Redesigning a minibinder against a bacterial effector binding domain

The target is the effector binding domain of a bacterial transcription activator from the Terrabacteria group.

Target sequence: MNYRIETKEAFRIVGKSFPLSREIEQNFSEVPQMWQGAVLDGSLEKMISLMNREPQGVLGVSACSDDEEWRYYIAVSSSAEIDNSLEEYTIPSCTWAIFPGAGTGKSIQELEKRIVTEWLPTSGYEFTYGPDVEVYFNPDPQNTVYEVWIPVKKKQA

Starting binder: MEEEFSEKFTKELLEALVSFYESPDEEIEALVRKFFKENKKNEKLFMLLFKFFKANFDYNPFSEPPSEEEKEEIAEEALAFLQRLSK

The two are predicted to dock like this:
């Protein structure tokens, strides 16, 4: 499985956020609807126009708030000022396991399954608390290029 | 001893979750939800299960969602997995 480890500084994202359910099956339909809504209401186009920092892509972010509430962000990395129609969040400084991928439809689901089932047990790393990030570099339904970013630390021996 | 126990349980759980991931349906989803509830206080396990099932909602936004037929094809193995976990 192809991956890299990078420690990155905190970075700001701007976009829209939505609650993630602790009844996890509700997210199976709700998260795709969040993306569709952002396309239809023009907010995805707006946040793309503000993209000006690394990582250069549209981001899907699964984050836990200070109140132990899970939220999903559709966002871009940006230093731009925003109006009341958008929100901001700071991705914390951490060490990332970064898994590049490309494909159609289910390719990211297969990658995420393999990260947990194939990579995690043999990697010498463990997951840490922090946001999970998907970076979508292009909107090509025939060959979307993306990365999955997972916060990790080395297992103590 | 703790590390060895956790590693074995994690491996067995991950292998069974692979079977479930390939075969989701509404009955299986209800059993997985019950499993999450019963293990809520084990934060390491809950975080692992959350990340595993993220794939079911973390979907390429530029493609079509899975069909109902695709969901049905994997129900049997995941149900057997959850029944084994509940013993």

All structures and effects here come from a prediction model, not from measurement, and real binding may differ.

What does A55N+P66E+E70Y do to the starting binder?

Result: It is predicted to be damaging, so the start remains the working design. A55, on binder helix 3, rests against target Q109 and E112, while the binder's P66 and E70 make no steady contact. The variant cannot be placed with confidence. Asparagine may crowd the alanine's site, though any of the substitutions could be responsible.

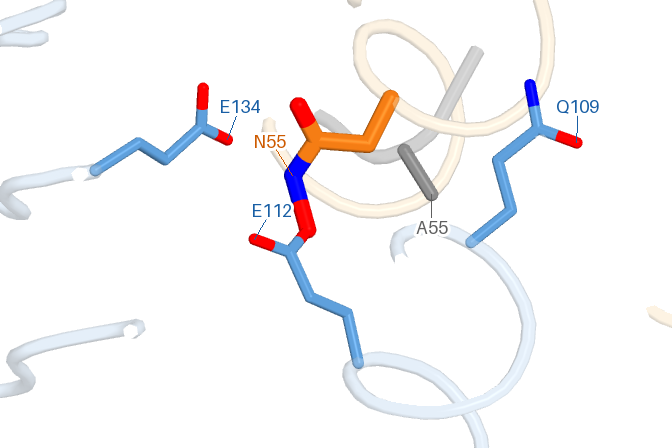
A55N near target Q109, E112 and E134, with the old side chain gray, the new one orange and target residues blue. Here and below, any dashes link polar atoms that lie close in one sampled model; a bond that most other predictions lack is treated as absent in the text.

How does L48Y+F50V+F62Y compare?

Result: It is predicted to be tolerated, with no real gain, and is not kept. The pose shifts. On helix 3, Y48 adds target L120 to its contact with F127, while the small V50 loses target I24 and only grazes W70. In the binder's loop, Y62 stays against target Y136 and T144. Gains and losses may cancel.

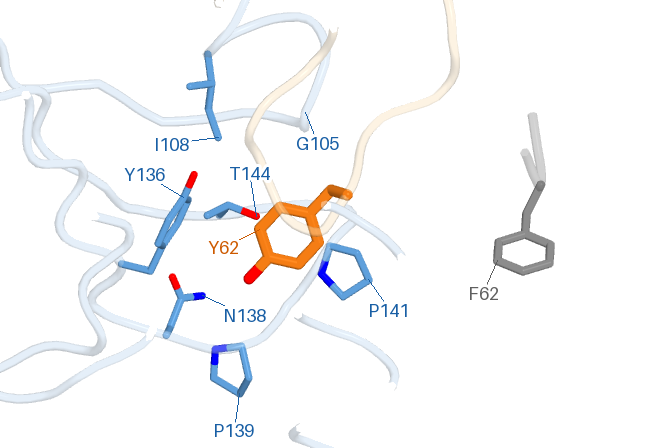
F62Y near target Y136, P139, P141 and T144.

What happens with F5S+E12D+F52Y?

Result: This is a better predicted binder and becomes the working design. On helix 3, Y52 keeps target T117 and trades V116 for K113; a ring with a hydroxyl plausibly suits this partly polar patch. On helix 1, S5 and D12 come within faint reach of target D66 and R22. No substitution can be credited alone.

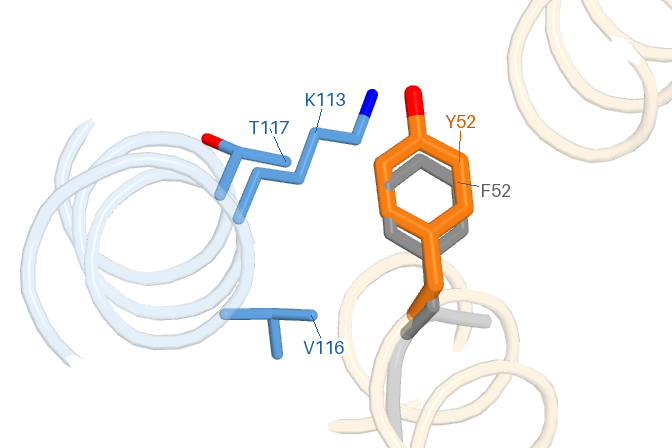
F52Y beside target K113, V116 and T117.

What about D12Y+Y52M+D58E?

Result: The variant is far inferior by the score and is dropped. It has no reliable pose. Methionine removes the ring lying against target K113 and T117, which may matter, since the binder's D12 only brushes the target and D58 has no steady contact at this stage.

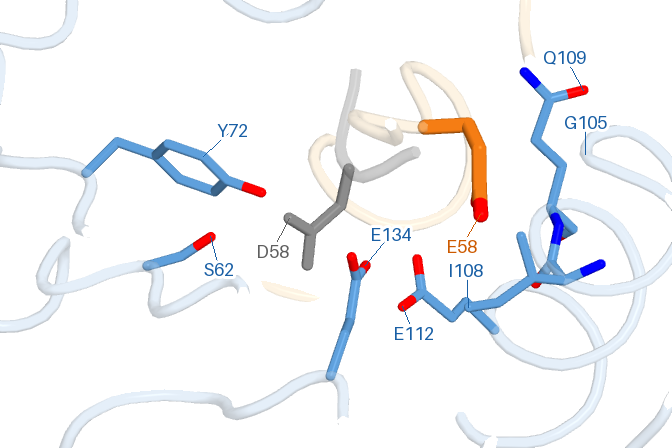
D58E with target Q109, E112 and E134 among its neighbours.

How does S6R+M47L+L48A fare?

Result: The combination is predicted to be advantageous and is carried forward. On helix 1, R6 forms a salt bridge with target D66, which serine hardly reached. On helix 3, L47 adds target T128 to F127 and Y129. A48 gives up target V116 and L120, but the binder's Y52 picks up V116 and its K51 meets target I150. Perhaps the smaller side chain lets the helix settle.

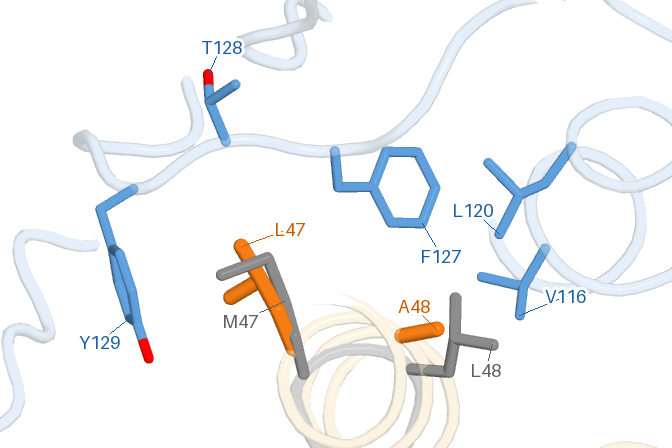
M47L and L48A beside target V116, L120, F127, T128 and Y129.

What is the effect of E43D+Y52N+R84Q?

Result: A poorer predicted binder emerges and is set aside. Y52 lay against target V116 and T117, whereas the short, polar N52 only skims K113 and V116, again suggesting that a ring belongs here. D43 gains packing on target Y129, and Q84 loses a faint contact with T117. The pose shifts, breaking the binder's R6 salt bridge.

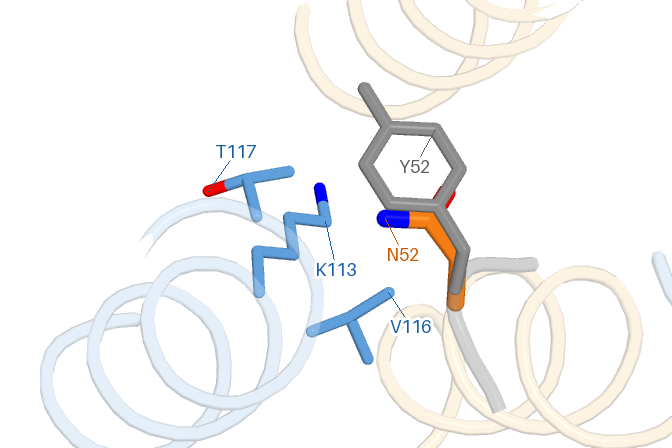
Y52N beside target K113, V116 and T117.

Where does F9V+Y59S+S63V lead?

Result: It is far superior by the score and becomes the working design. In the binder's loop, Y59 lay against target N27, V31 and Y72; S59 instead makes backbone hydrogen bonds to target W35 and Y136. V63 packs against target G105, where the lack of a side chain leaves room for a compact nonpolar group. On helix 1, V9 retains target W70. A reseated loop may explain the gain, although the substitutions are not tested separately.

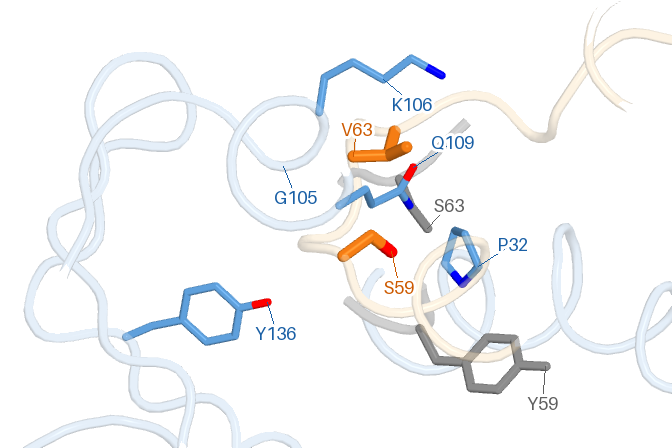
Y59S and S63V near target P32, G105, K106, Q109 and Y136.

What follows from E15K+K44Q+D58I?

Result: The set is predicted to be very damaging and is discarded. The loop's D58 now hydrogen bonds through its backbone to target Q109 and sits against E112 and E134, despite their like charge. I58 leaves that site and merely brushes target L20, N27 and V31. Q44 gains a hydrogen bond to the target's F127 backbone, apparently too little to compensate, and position 15 stays out of contact.

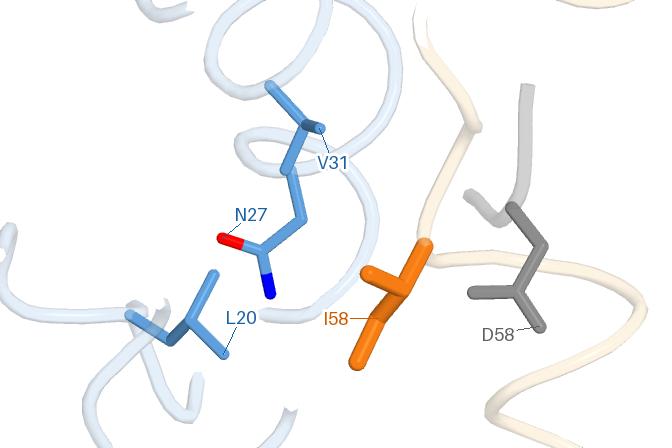
D58I near target L20, N27 and V31.

How do the conservative substitutions F46Y+F57Y+D58E perform?

Result: They give a much poorer predicted binder and are not kept. F57, ending helix 3, nestles among target L20, I24, N27, F28 and V31. Y57 touches only E25 and F28, perhaps because that largely nonpolar pocket disfavors a hydroxyl. E58 keeps its charge yet leaves target Q109, E112 and E134. Y46 still meets target Y129.

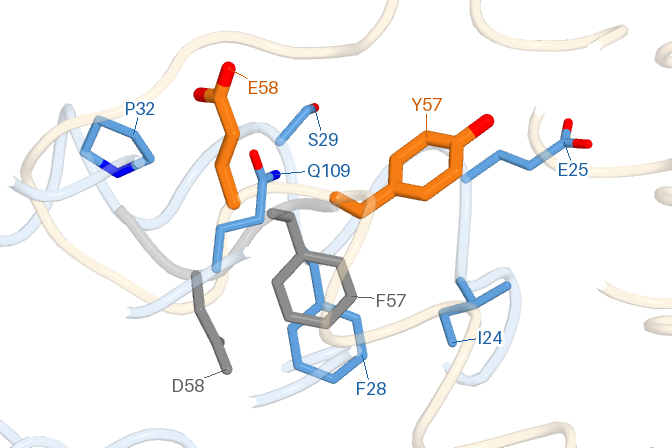
D58E and F57Y near target I24, E25, F28 and Q109.

What does V9I+S59R+I74V change?

Result: The variant is inferior by the score, and the working design stands. R59 lies against target F28 and loses serine's backbone hydrogen bonds to W35 and Y136, so a long side chain may pull the loop out of place. I9 keeps target W70, and V74, on helix 4, loses only a marginal contact with target K113.

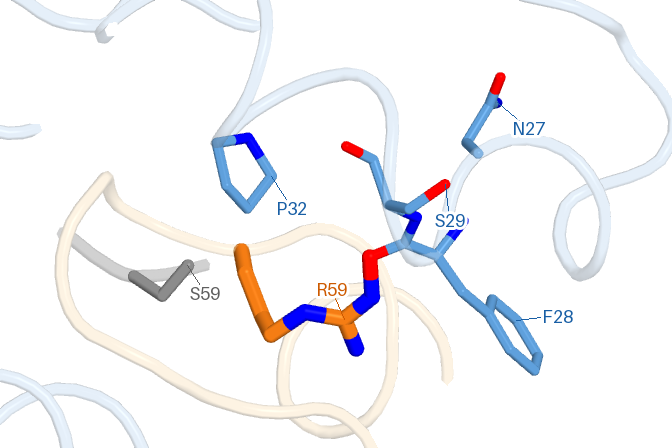
S59R beside target N27, F28, S29 and P32.

What comes of N60G+P61M+V63N, all in the loop?

Result: Heavy damage is predicted, and the variant is dropped. M61 keeps target W35 but loses proline's packing and backbone hydrogen bond with Q36. N63 only grazes target G105, and position 60 touches lightly before and after. Adding glycine while removing proline probably loosens the loop.

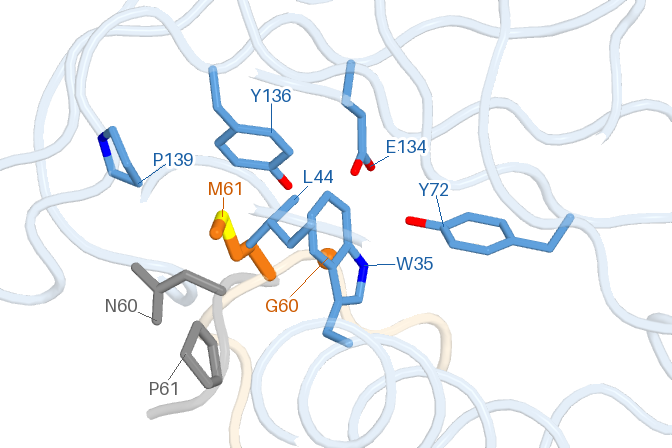
P61M and N60G near target W35, Y72, E134 and Y136.

And E43M+V63S+E70H?

Result: This is a far poorer predicted binder and is set aside. The pose shifts. M43 loses target Y129, as do the binder's R6 and F46, and H70 loses a faint contact with target K106. Back at serine, position 63 scarcely reaches target G105, consistent with valine being useful there, though not proof of it.

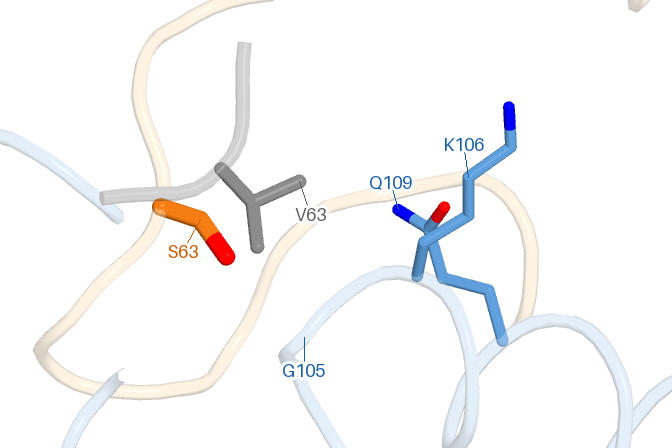
V63S beside target G105, K106 and Q109.

How does F20L+L47F+D58V turn out?

Result: By the score it is greatly inferior, so it is not adopted. On helix 1, L20 loses the ring's contacts with target E25 and F28. V58 moves from target Q109, E112 and E134 over to L20, I24 and N27, suggesting a rearranged loop. F47 keeps the same target partners as leucine.

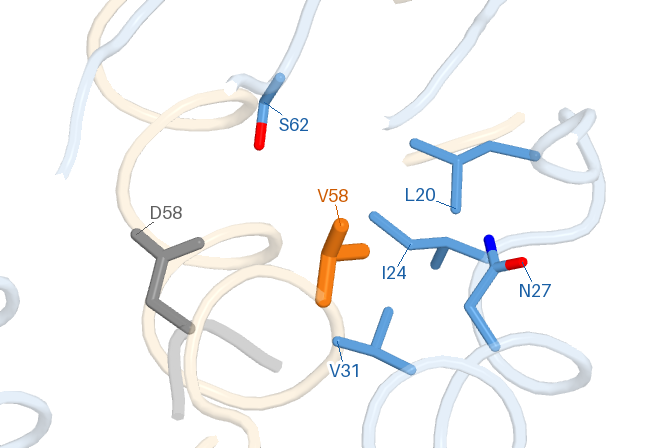
D58V near target L20, I24, N27 and V31.

What does S19L+D58S+P61K bring?

Result: It is predicted to be strongly damaging and is discarded. S58 looks comfortable, keeping the bond to target Q109 and hydrogen bonding to E112 and E134 without charge repulsion. However, K61 leaves target W35 and Q36 for P141, and L19 loses a light touch on target E25. Losing the proline may be the main cost.

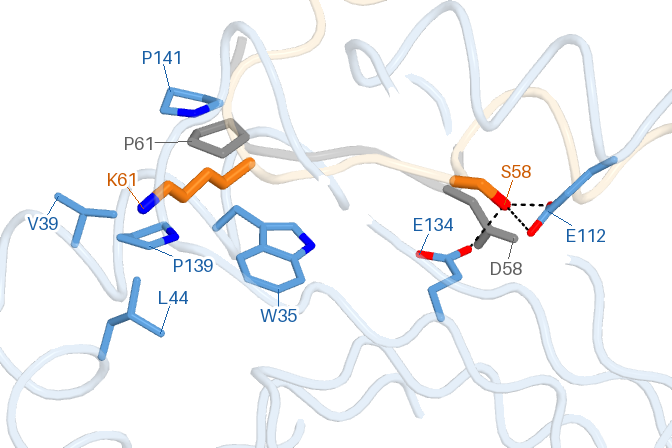
D58S and P61K near target W35, E112, E134 and P141.

What is the outcome of E43R+F57Y+F81Y?

Result: The predicted binder is much poorer and is not kept. Its placement is too uncertain to read new contacts. E43R reverses a charge beside target Y129, F57Y again adds a hydroxyl at the pocket around target I24 and F28, and F81Y adds another where helix 4 meets target V116 and T117. Any of these could hurt.

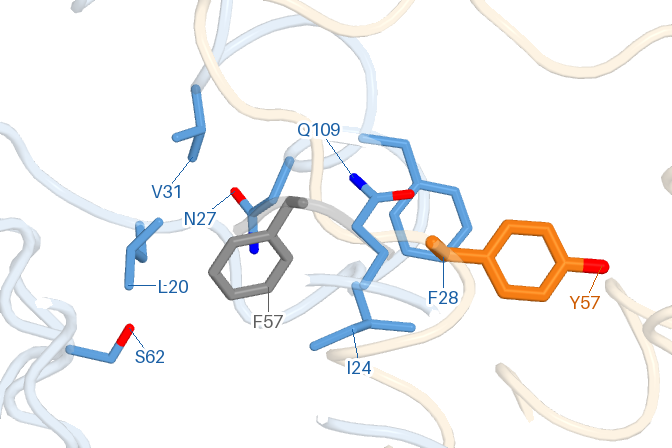
F57Y, laid onto the earlier pose, among target L20, I24, N27, F28 and V31.

How does P61N+V63A+F81M measure up?

Result: It is far inferior by the score and is dropped. The model finds no dependable pose. The substitutions remove the proline against target W35 and Q36, shrink the valine against G105, and replace the ring against V116 and T117 with a flexible chain. Several supports plausibly weaken together.

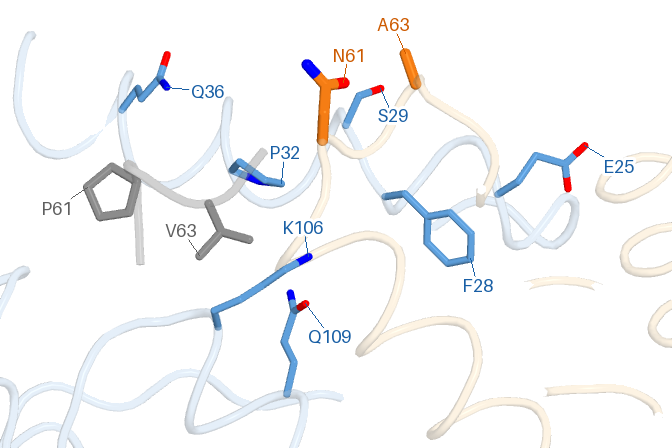
P61N and V63A, laid onto the earlier pose, near target P32, Q36, K106 and Q109.

What does K54Y+N56S+S59E do?

Result: The prediction is severely damaging, and the working design stays. The binder adopts a different pose. On helix 3, K54 formed salt bridges with target E112 and D132, which the uncharged Y54 cannot do; it lies against N27 and F28 instead. S56 loses the hydrogen bond to target K113, and E59 those to W35 and Y136. Losing a positive charge while adding a negative one probably suits this acidic region badly.

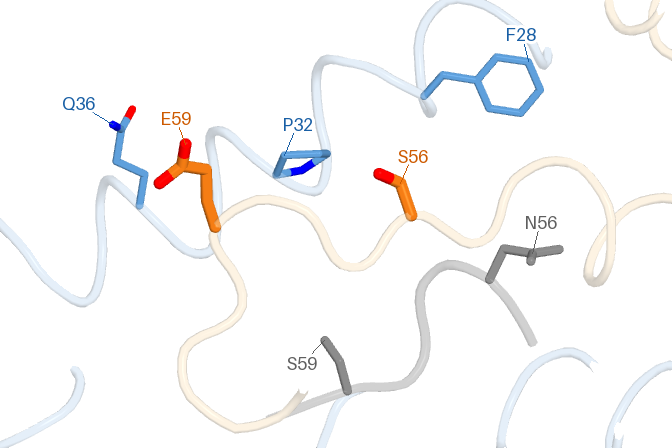
S59E and N56S beside target F28, P32 and Q36.

What happens with L13Y+F46L+K51F?

Result: This is a much poorer predicted binder and is not adopted. No pose is convincing. F51 cannot make lysine's salt bridge with target D132, Y13 adds bulk against target I24, and L46 removes a ring beside target Y129. The lost charge is a plausible cause, but is not isolated.

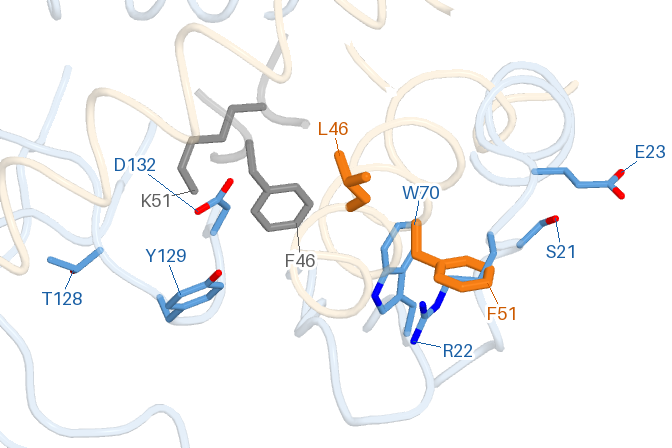
K51F and F46L, laid onto the earlier pose, near target W70, Y129 and D132.

The best design overall carries F5S+S6R+F9V+E12D+M47L+L48A+F52Y+Y59S+S63V. It is a far better predicted binder than the start, and its interface is modelled with confidence.

Final binder: MEEESREKVTKDLLEALVSFYESPDEEIEALVRKFFKENKKNEKLFLALFKYFKANFDSNPFVEPPSEEEKEEIAEEALAFLQRLSK

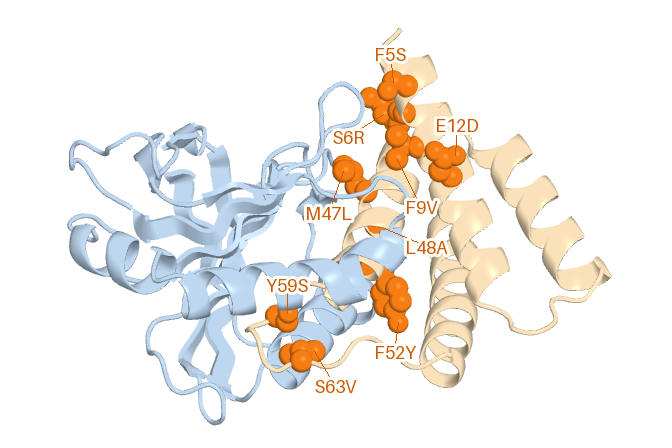
The final complex, with the target pale blue, the binder pale orange and side chains that differ from the start as orange spheres.

Since substitutions always come in groups, the preferences at single positions are inferences. The predictions favor a binder whose helix 3 carries much of the interface: F57 in the pocket formed by target L20, I24, F28 and V31, a ring at 52 against target K113, V116 and T117, and nonpolar F46 and L47 along target F127 to Y129. They also favor lysines at binder positions 51 and 54, facing target D132 and E112. On the flanks, the binder's F20 covers target F28, and its F81 covers target V116 and T117.

In the binder's loop, the predictions favor a small serine at 59 with its backbone bonded to target W35 and Y136, proline at 61 against target W35 and Q36, and valine at 63 against target G105. Aspartate at 58 is worth keeping despite its acidic neighbours, as every variant replacing it fares far worse. The changes they suggest avoiding are a hydroxyl at 57, loss of the ring at 52, aromatics in place of the two lysines, long side chains at 59, and removal of the proline at 61.